Shaping a minibinder for a DUF2947 protein

The target is a bacterial DUF2947 domain-containing protein, possibly just one domain of it.

Target sequence: MSHTYIPLDTYRRKWIFNHKDLPVSDEDKTCILPLTDKSAMLVWNQWISNKSSRAEQFTKGDWAAKADAWTQTDHWQSAWDSEDNSLPEMLAEFIQWPEDTPVFFCYEKYQVIETRWDVFVRNWKCFLFFDDGPILISPKQKQAVMFEQNGQYKLGVRG

The binder is an 88-residue helical miniprotein.

Starting sequence: MKFKRDVLEVLLEPLREVERKFERFLSDPDPTEEAREKLIADVEDVLKVARRILNRISPSSDDERYIREKLKEIIRRLEAILEILRSQ

Predicted complex (target, then binder):
Amino acid sequence: MSHTYIPLDTYRRKWIFNHKDLPVSDEDKTCILPLTDKSAMLVWNQWISNKSSRAEQFTKGDWAAKADAWTQTDHWQSAWDSEDNSLPEMLAEFIQWPEDTPVFFCYEKYQVIETRWDVFVRNWKCFLFFDDGPILISPKQKQAVMFEQNGQYKLGVRG
Amino acid sequence: MKFKRDVLEVLLEPLREVERKFERFLSDPDPTEEAREKLIADVEDVLKVARRILNRISPSSDDERYIREKLKEIIRRLEAILEILRSQ
């Protein structure tokens, strides 16, 4: 599926990638591709929910609301707070995607960023400045990650 | 300690930007509903991150007192802007 992007420097949340202590290389920035409202909606409706617009609205019928979709839980905030910029260990063990795997980081229906798996791995702390239920998925892989505002994340499989 | 100072830095650019947009909005004799709603969304985004960072700071930490007070000031400014925008 071809998606319409906006330039990163026009994205309203661009400032999360401009933190001096979490530098994002110029090369990586070329791969951080916020979607237009229309394309974000299409991705959200196809892969996340055709009924709900954000994680706090998930209800019966949403795959992400099902307890059995999520099989492991761990703490992301402590890793984020540390000086080590690696992904949380359990997450890195759960997701063994090729480096160039396309991923969607889905904050909500109209706020979706497309990138590569390796770009997310290097820059994940920037993405998590907004932490109220974003879901990471790939159209080419079955695994999913949901980050929660309580500092936990859960690992599972898309429905 | 260092990350607390660093997180204030992440807020400085978007805070200045939303305050500039707010001044322009107030000066516009005929602002569109779309302009108002986009500005509300921008203010809400900065406020969300500021509140999240404030929640992570110990209320009794003397080392973080400066950061805590600066975050409270930022939040008050954003809440005041938001109140005005939502009352339109």

The target's site has an aromatic patch (W15, F129, F130) bordered by basic residues (R12, R13, K14, K20), acidic ones (D21, D81, D131, D132) and polar ones (H19, Q77, Q149). The binder meets it with its first and second helices. All structures and binding effects here come from computation, not experiment.

Each variant is made from, and compared with, the reference: the best design so far. Mutations always refer to the binder.

1. In helix 2, the backbone of binder A41 hydrogen-bonds to target R12. What does the larger side chain of A41L do? Result: The mutation is predicted to be harmless. Leucine rests against R12 and the hydrogen bond disappears, apparently an even trade. The starting design remains the reference.

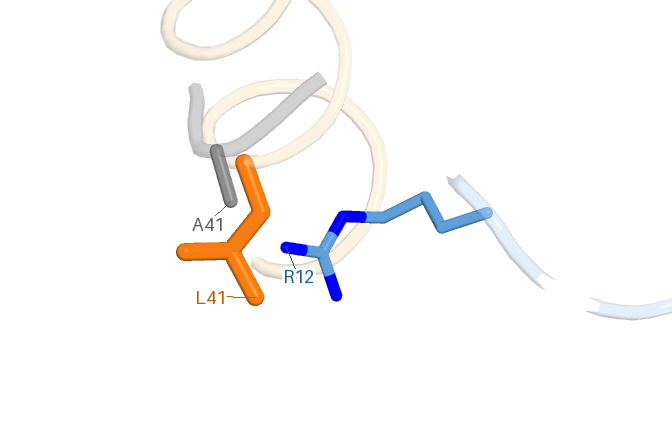
A41L beside target R12, with the old side chain gray, the new one orange and target residues blue, as in all close-ups. Only one of the repeated predictions is pictured each time, with dashes for its possible hydrogen bonds; only those that persist from model to model count as bonds in the text.

2. Binder R56, in helix 2, lies against target Q77 and forms a salt bridge with target D81. How does R56K, which keeps the charge, compare? Result: It ranks about level. Lysine only grazes Q77 and loses the bridge, which therefore seems dispensable.

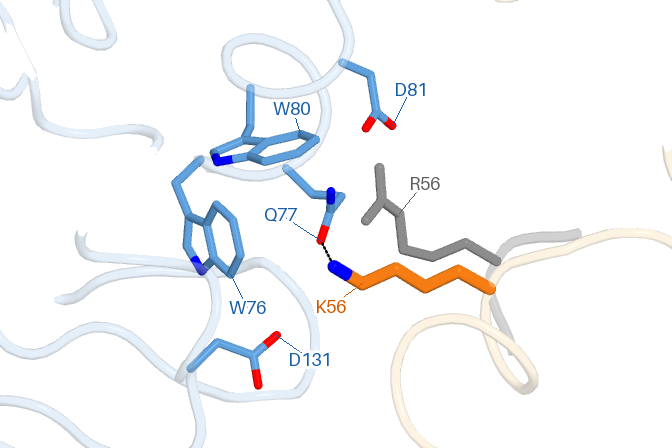
R56K with target Q77, W80 and D81.

3. Binder D45, in helix 2, pairs with target R12 and R13 and touches F130. What happens when D45N removes its charge and R56W puts a bulky ring at the position facing target Q77 and D81? Result: The variant ranks far lower. No reliable bound arrangement emerges, so contacts cannot explain the drop, and neither mutation can be singled out.

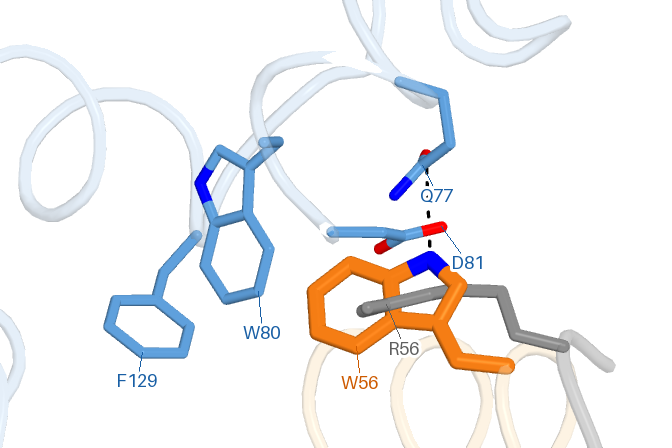
R56W with target Q77, W80, D81 and F129.

4. Binder P14, in helix 1, sits against target W15. Does P14A change the picture? Result: The predicted effect is negligible. Alanine still touches W15, suggesting that a small nonpolar side chain suffices without the proline ring.

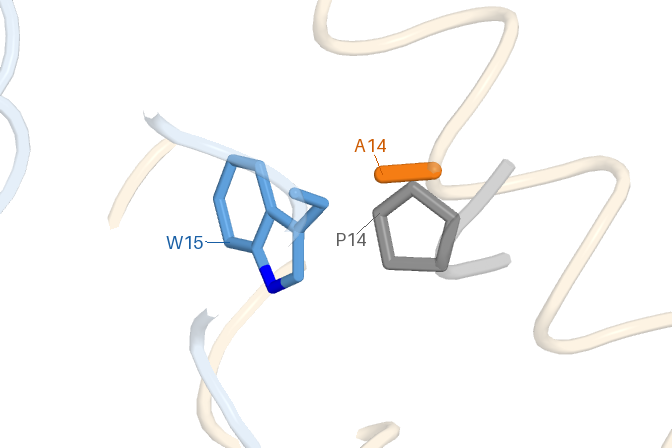
P14A beside target W15.

5. Binder V49, in helix 2, nestles against target W15 and F130. How does an aromatic ring, from V49Y, suit these aromatic neighbors? Result: The predicted effect is negative. Tyrosine also reaches target F129, but binder D6 and A41 lose their backbone hydrogen bonds and binder D42 its salt bridge. The bulk probably disturbs the fit.

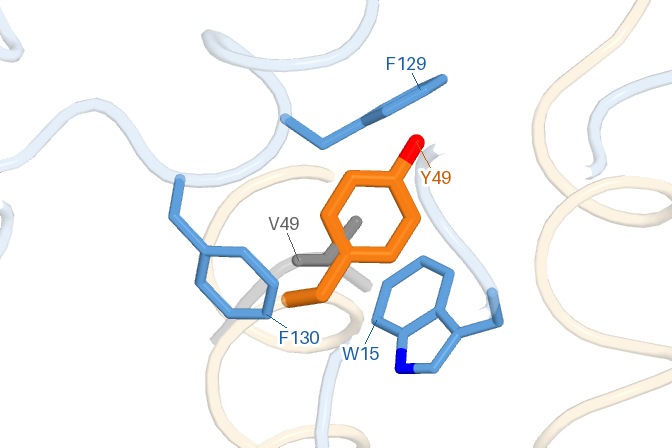
V49Y with target W15, F129 and F130.

6. In helix 2, binder R52 forms a salt bridge with target D131 and hydrogen-bonds to Q77 and the backbone of Q149. What follows from R52H? Result: The ranking hardly moves. Histidine hydrogen-bonds to Q77 and D131, which may make up for the lost bridge and Q149 contact.

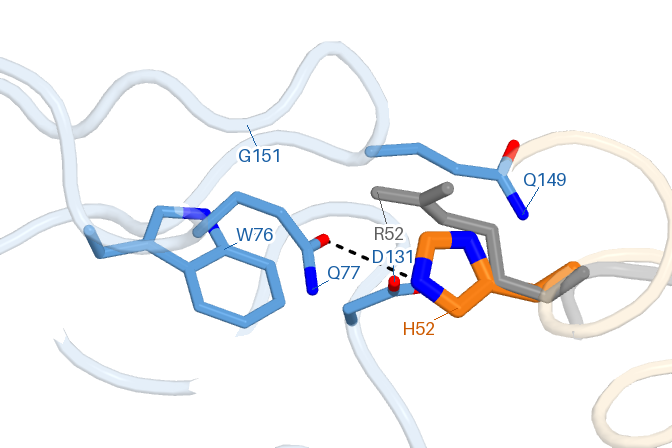
R52H with target Q77, D131 and Q149.

7. Binder D6, in helix 1, makes a backbone hydrogen bond to target H19 and lies near the like-charged D21. How does D6Q fare together with A41H, at the position bonded to target R12? Result: The pair is predicted to be harmful. Glutamine keeps the H19 bond and adds one to D21, while histidine scarcely reaches R12. Weaker contact with R12 might contribute, but the mutations are not tested separately.

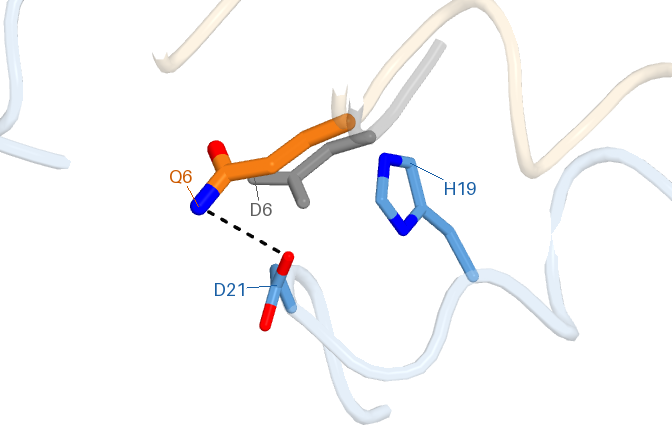
D6Q with target H19 and D21.

8. What if P14D places a carboxylate where the binder's proline meets target W15? Result: This variant ranks much lower, and the binder finds no dependable placement. Since alanine is tolerated here, the likely problem is pressing a charge against tryptophan, away from water.

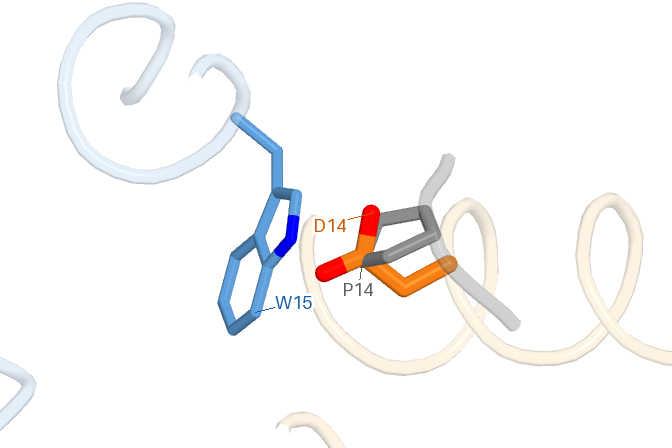
P14D beside target W15, with the variant overlaid on the earlier design's pose.

9. Binder E9, in helix 1, forms a salt bridge with target K20, and binder D42, in helix 2, does so with target R12. What do E9R and D42N do together? Result: They are predicted to be harmless. Arginine now sits near the like-charged K20, and asparagine only brushes R12. These bridges seem to add little, perhaps because water competes for the charges.

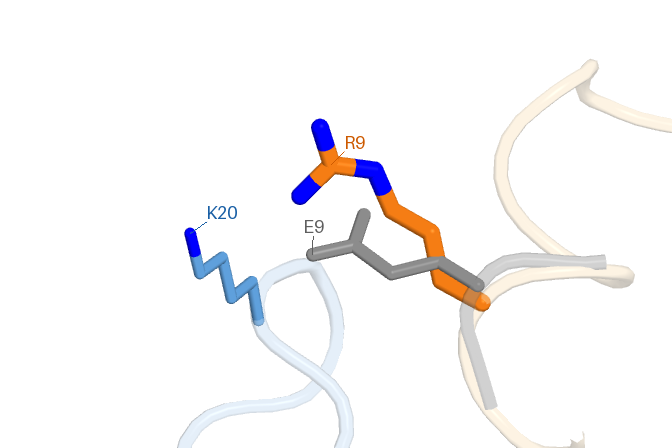
E9R beside target K20.

10. D45E lengthens the binder acid that meets target R12, R13 and F130. Does an extra methylene matter? Result: The predicted effect is strongly negative. Glutamate still bridges to R13 but only leans on R12, and binder A41 loses its hydrogen bond to R12. With the charge unchanged, geometry is the probable cause.

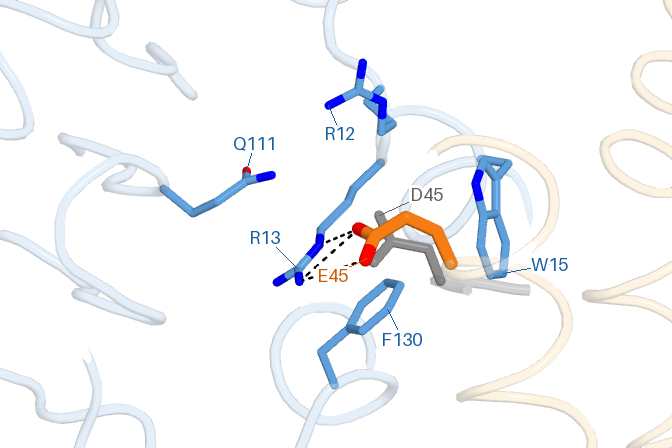
D45E with target R12, R13, W15 and F130.

11. Binder V10, in helix 1, touches target H19 and F129, while binder K38, in helix 2, has no lasting target contact. What comes of V10I with K38E? Result: The variant ranks higher and becomes the reference. Isoleucine additionally reaches target W15 and I16, and glutamate makes no lasting contact. Fuller nonpolar packing could help, as could less positive charge on a helix facing arginines, but neither mutation is isolated.

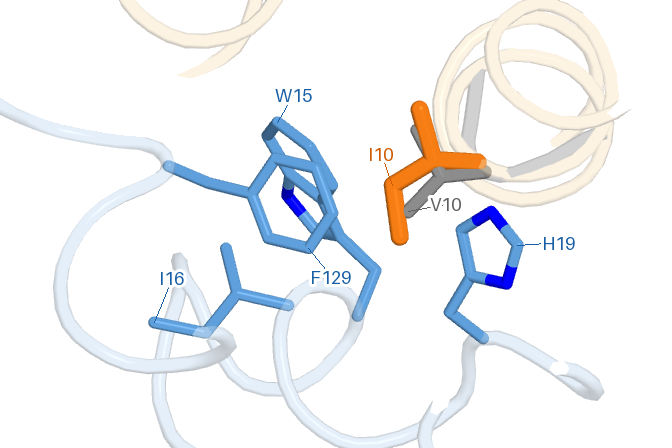
V10I with target W15, I16, H19 and F129.

12. Binder I10 now contacts target W15, I16, H19 and F129, and binder D42 still pairs with target R12. How does the reversal I10V fare alongside D42S? Result: It ranks about even with the reference. Valine loses I16, and serine touches R12 without a salt bridge. This cautions against crediting isoleucine alone for the preceding gain.

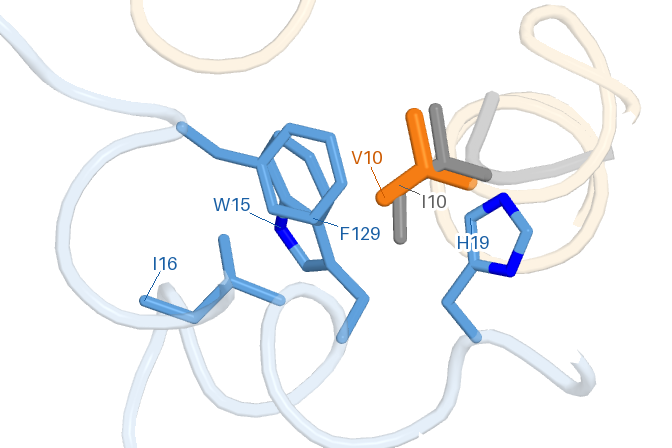
I10V with target W15, I16, H19 and F129.

13. D42N neutralizes the binder's partner for target R12, and V49A shrinks the side chain against target W15 and F130. What is their joint effect? Result: The variant ranks lower. Asparagine still touches R12, but alanine loses F130. As D42N was tolerated in variant 9, an underfilled position 49 is the likelier, though unproven, cause.

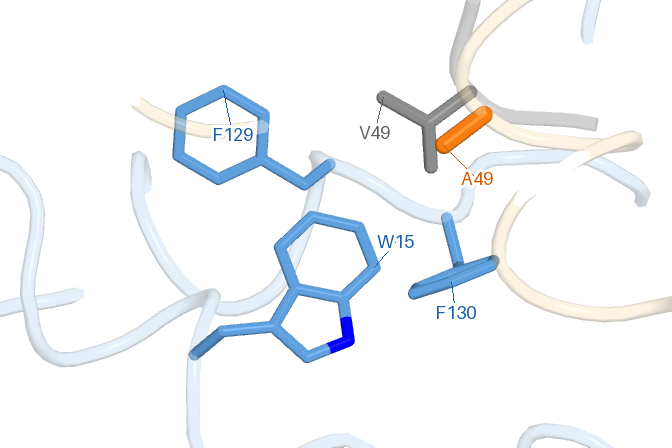
V49A with target W15, F129 and F130.

14. Proline is close to valine in size. How does V49P perform against target W15 and F130? Result: It is predicted to be very harmful. Those contacts persist, although binder I10 loses target I16 and binder A41 loses R12. Proline lacks a backbone NH and probably distorts helix 2.

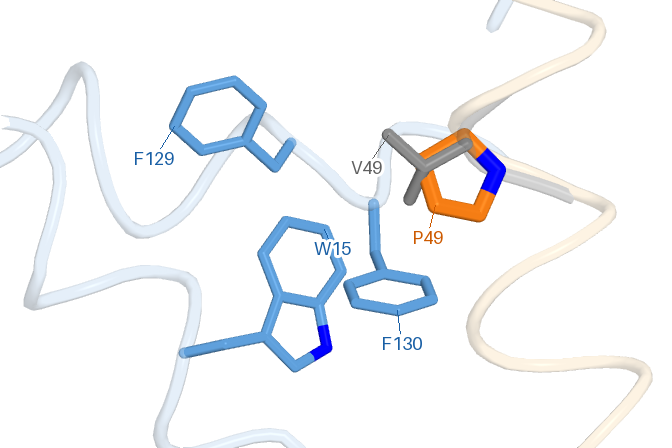
V49P with target W15, F129 and F130.

15. D6R reverses the binder's charge beside target H19 and D21, while D45L replaces the acid at target R12, R13 and F130 with hydrocarbon. Where does this variant rank? Result: About level, with the binder shifted on the target. Arginine bridges to D21 and reaches target W80 and F129, and leucine lies against R12, R13 and F130. These contacts may offset the lost R13 bridge, so an acid at position 45 is not indispensable in every setting.

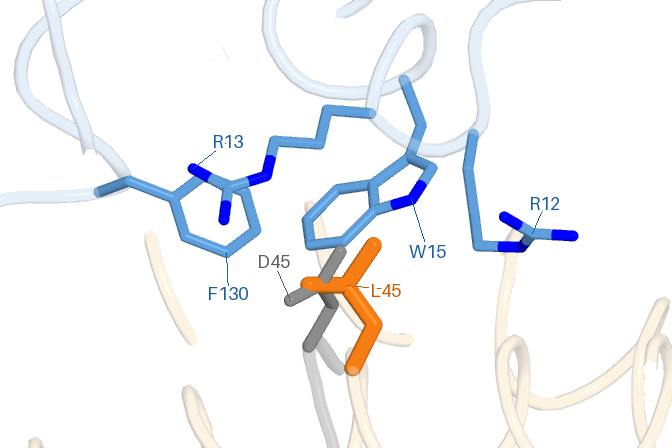
D45L with target R12, R13, W15 and F130.

16. Binder D42 both touches target R12 and pairs with its charge. What does D42L do by itself? Result: It is predicted to be helpful, and the variant becomes the reference. Leucine lies against R12, and binder E13 gains contact with target W15. Variants carrying asparagine or serine here brought no gain, so the benefit plausibly comes from nonpolar contact with arginine's long side chain.

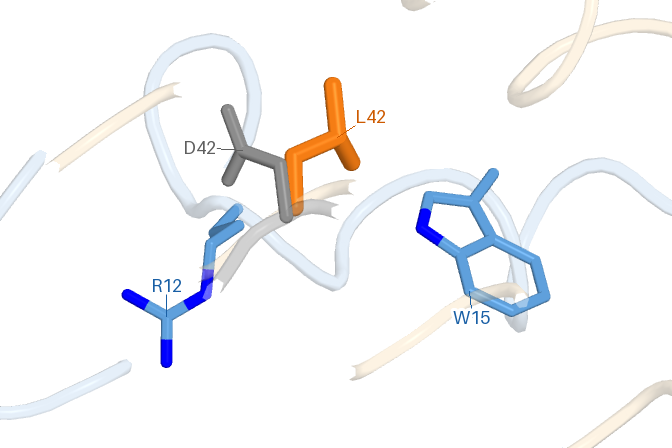
D42L with target R12 and W15.

17. What happens when V49P, facing target W15 and F130, joins R52H, facing target Q77, D131 and Q149? Result: The predicted effect is sharply negative. Proline keeps its aromatic neighbors, while histidine hydrogen-bonds to D131 but not Q77. The earlier single mutations point to proline as the main cause.

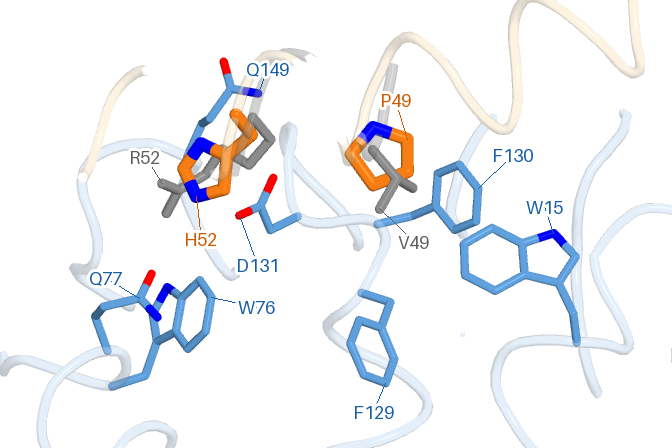
V49P and R52H with target W15, Q77, F130, D131 and Q149.

18. Binder K4, in a loop, just skims target D81 and E83, while binder I10 meets target W15, I16, H19 and F129. How does K4E with I10A compare? Result: The pair is predicted to be harmless, though the binder shifts. Alanine loses I16, glutamate hydrogen-bonds to target Q77, and binder K2 and F3 gain contacts that may compensate. The reference is unchanged.

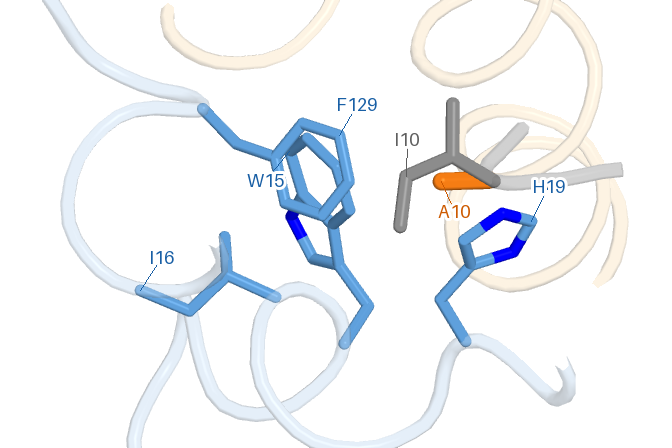
I10A with target W15, I16, H19 and F129.

The best design overall is variant 16, carrying V10I, K38E and D42L. It ranks higher than the start, and its interface is predicted with confidence.

Final sequence: MKFKRDVLEILLEPLREVERKFERFLSDPDPTEEAREELIALVEDVLKVARRILNRISPSSDDERYIREKLKEIIRRLEAILEILRSQ

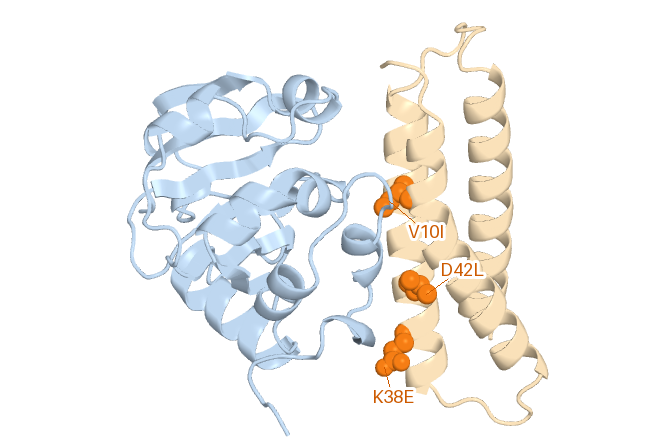
The final complex, target pale blue and binder pale orange, with side chains that differ from the start as orange spheres.

What does this target want? The predictions favor well-fitted nonpolar side chains on its aromatic patch: valine at binder position 49 against target W15 and F130, and proline or alanine at 14 against W15. Binder position 10 holds isoleucine in the best design, though smaller nonpolar residues are tolerated in combination with other mutations. At target R12 and R13, the predictions favor leucine at binder position 42 and the short acid aspartate at 45, where leucine is tolerated alongside D6R.

The polar rim appears more forgiving. Arginine or histidine serves at binder position 52, near target Q77 and D131, and arginine or lysine at 56. Glutamate at 38 is retained without its own contribution being known.

The predictions disfavor aspartate at binder position 14, glutamate at 45, and tyrosine, proline and probably alanine at 49, as well as the pairs D45N with R56W and D6Q with A41H. Fit and an intact helix seem to matter more than keeping every salt bridge.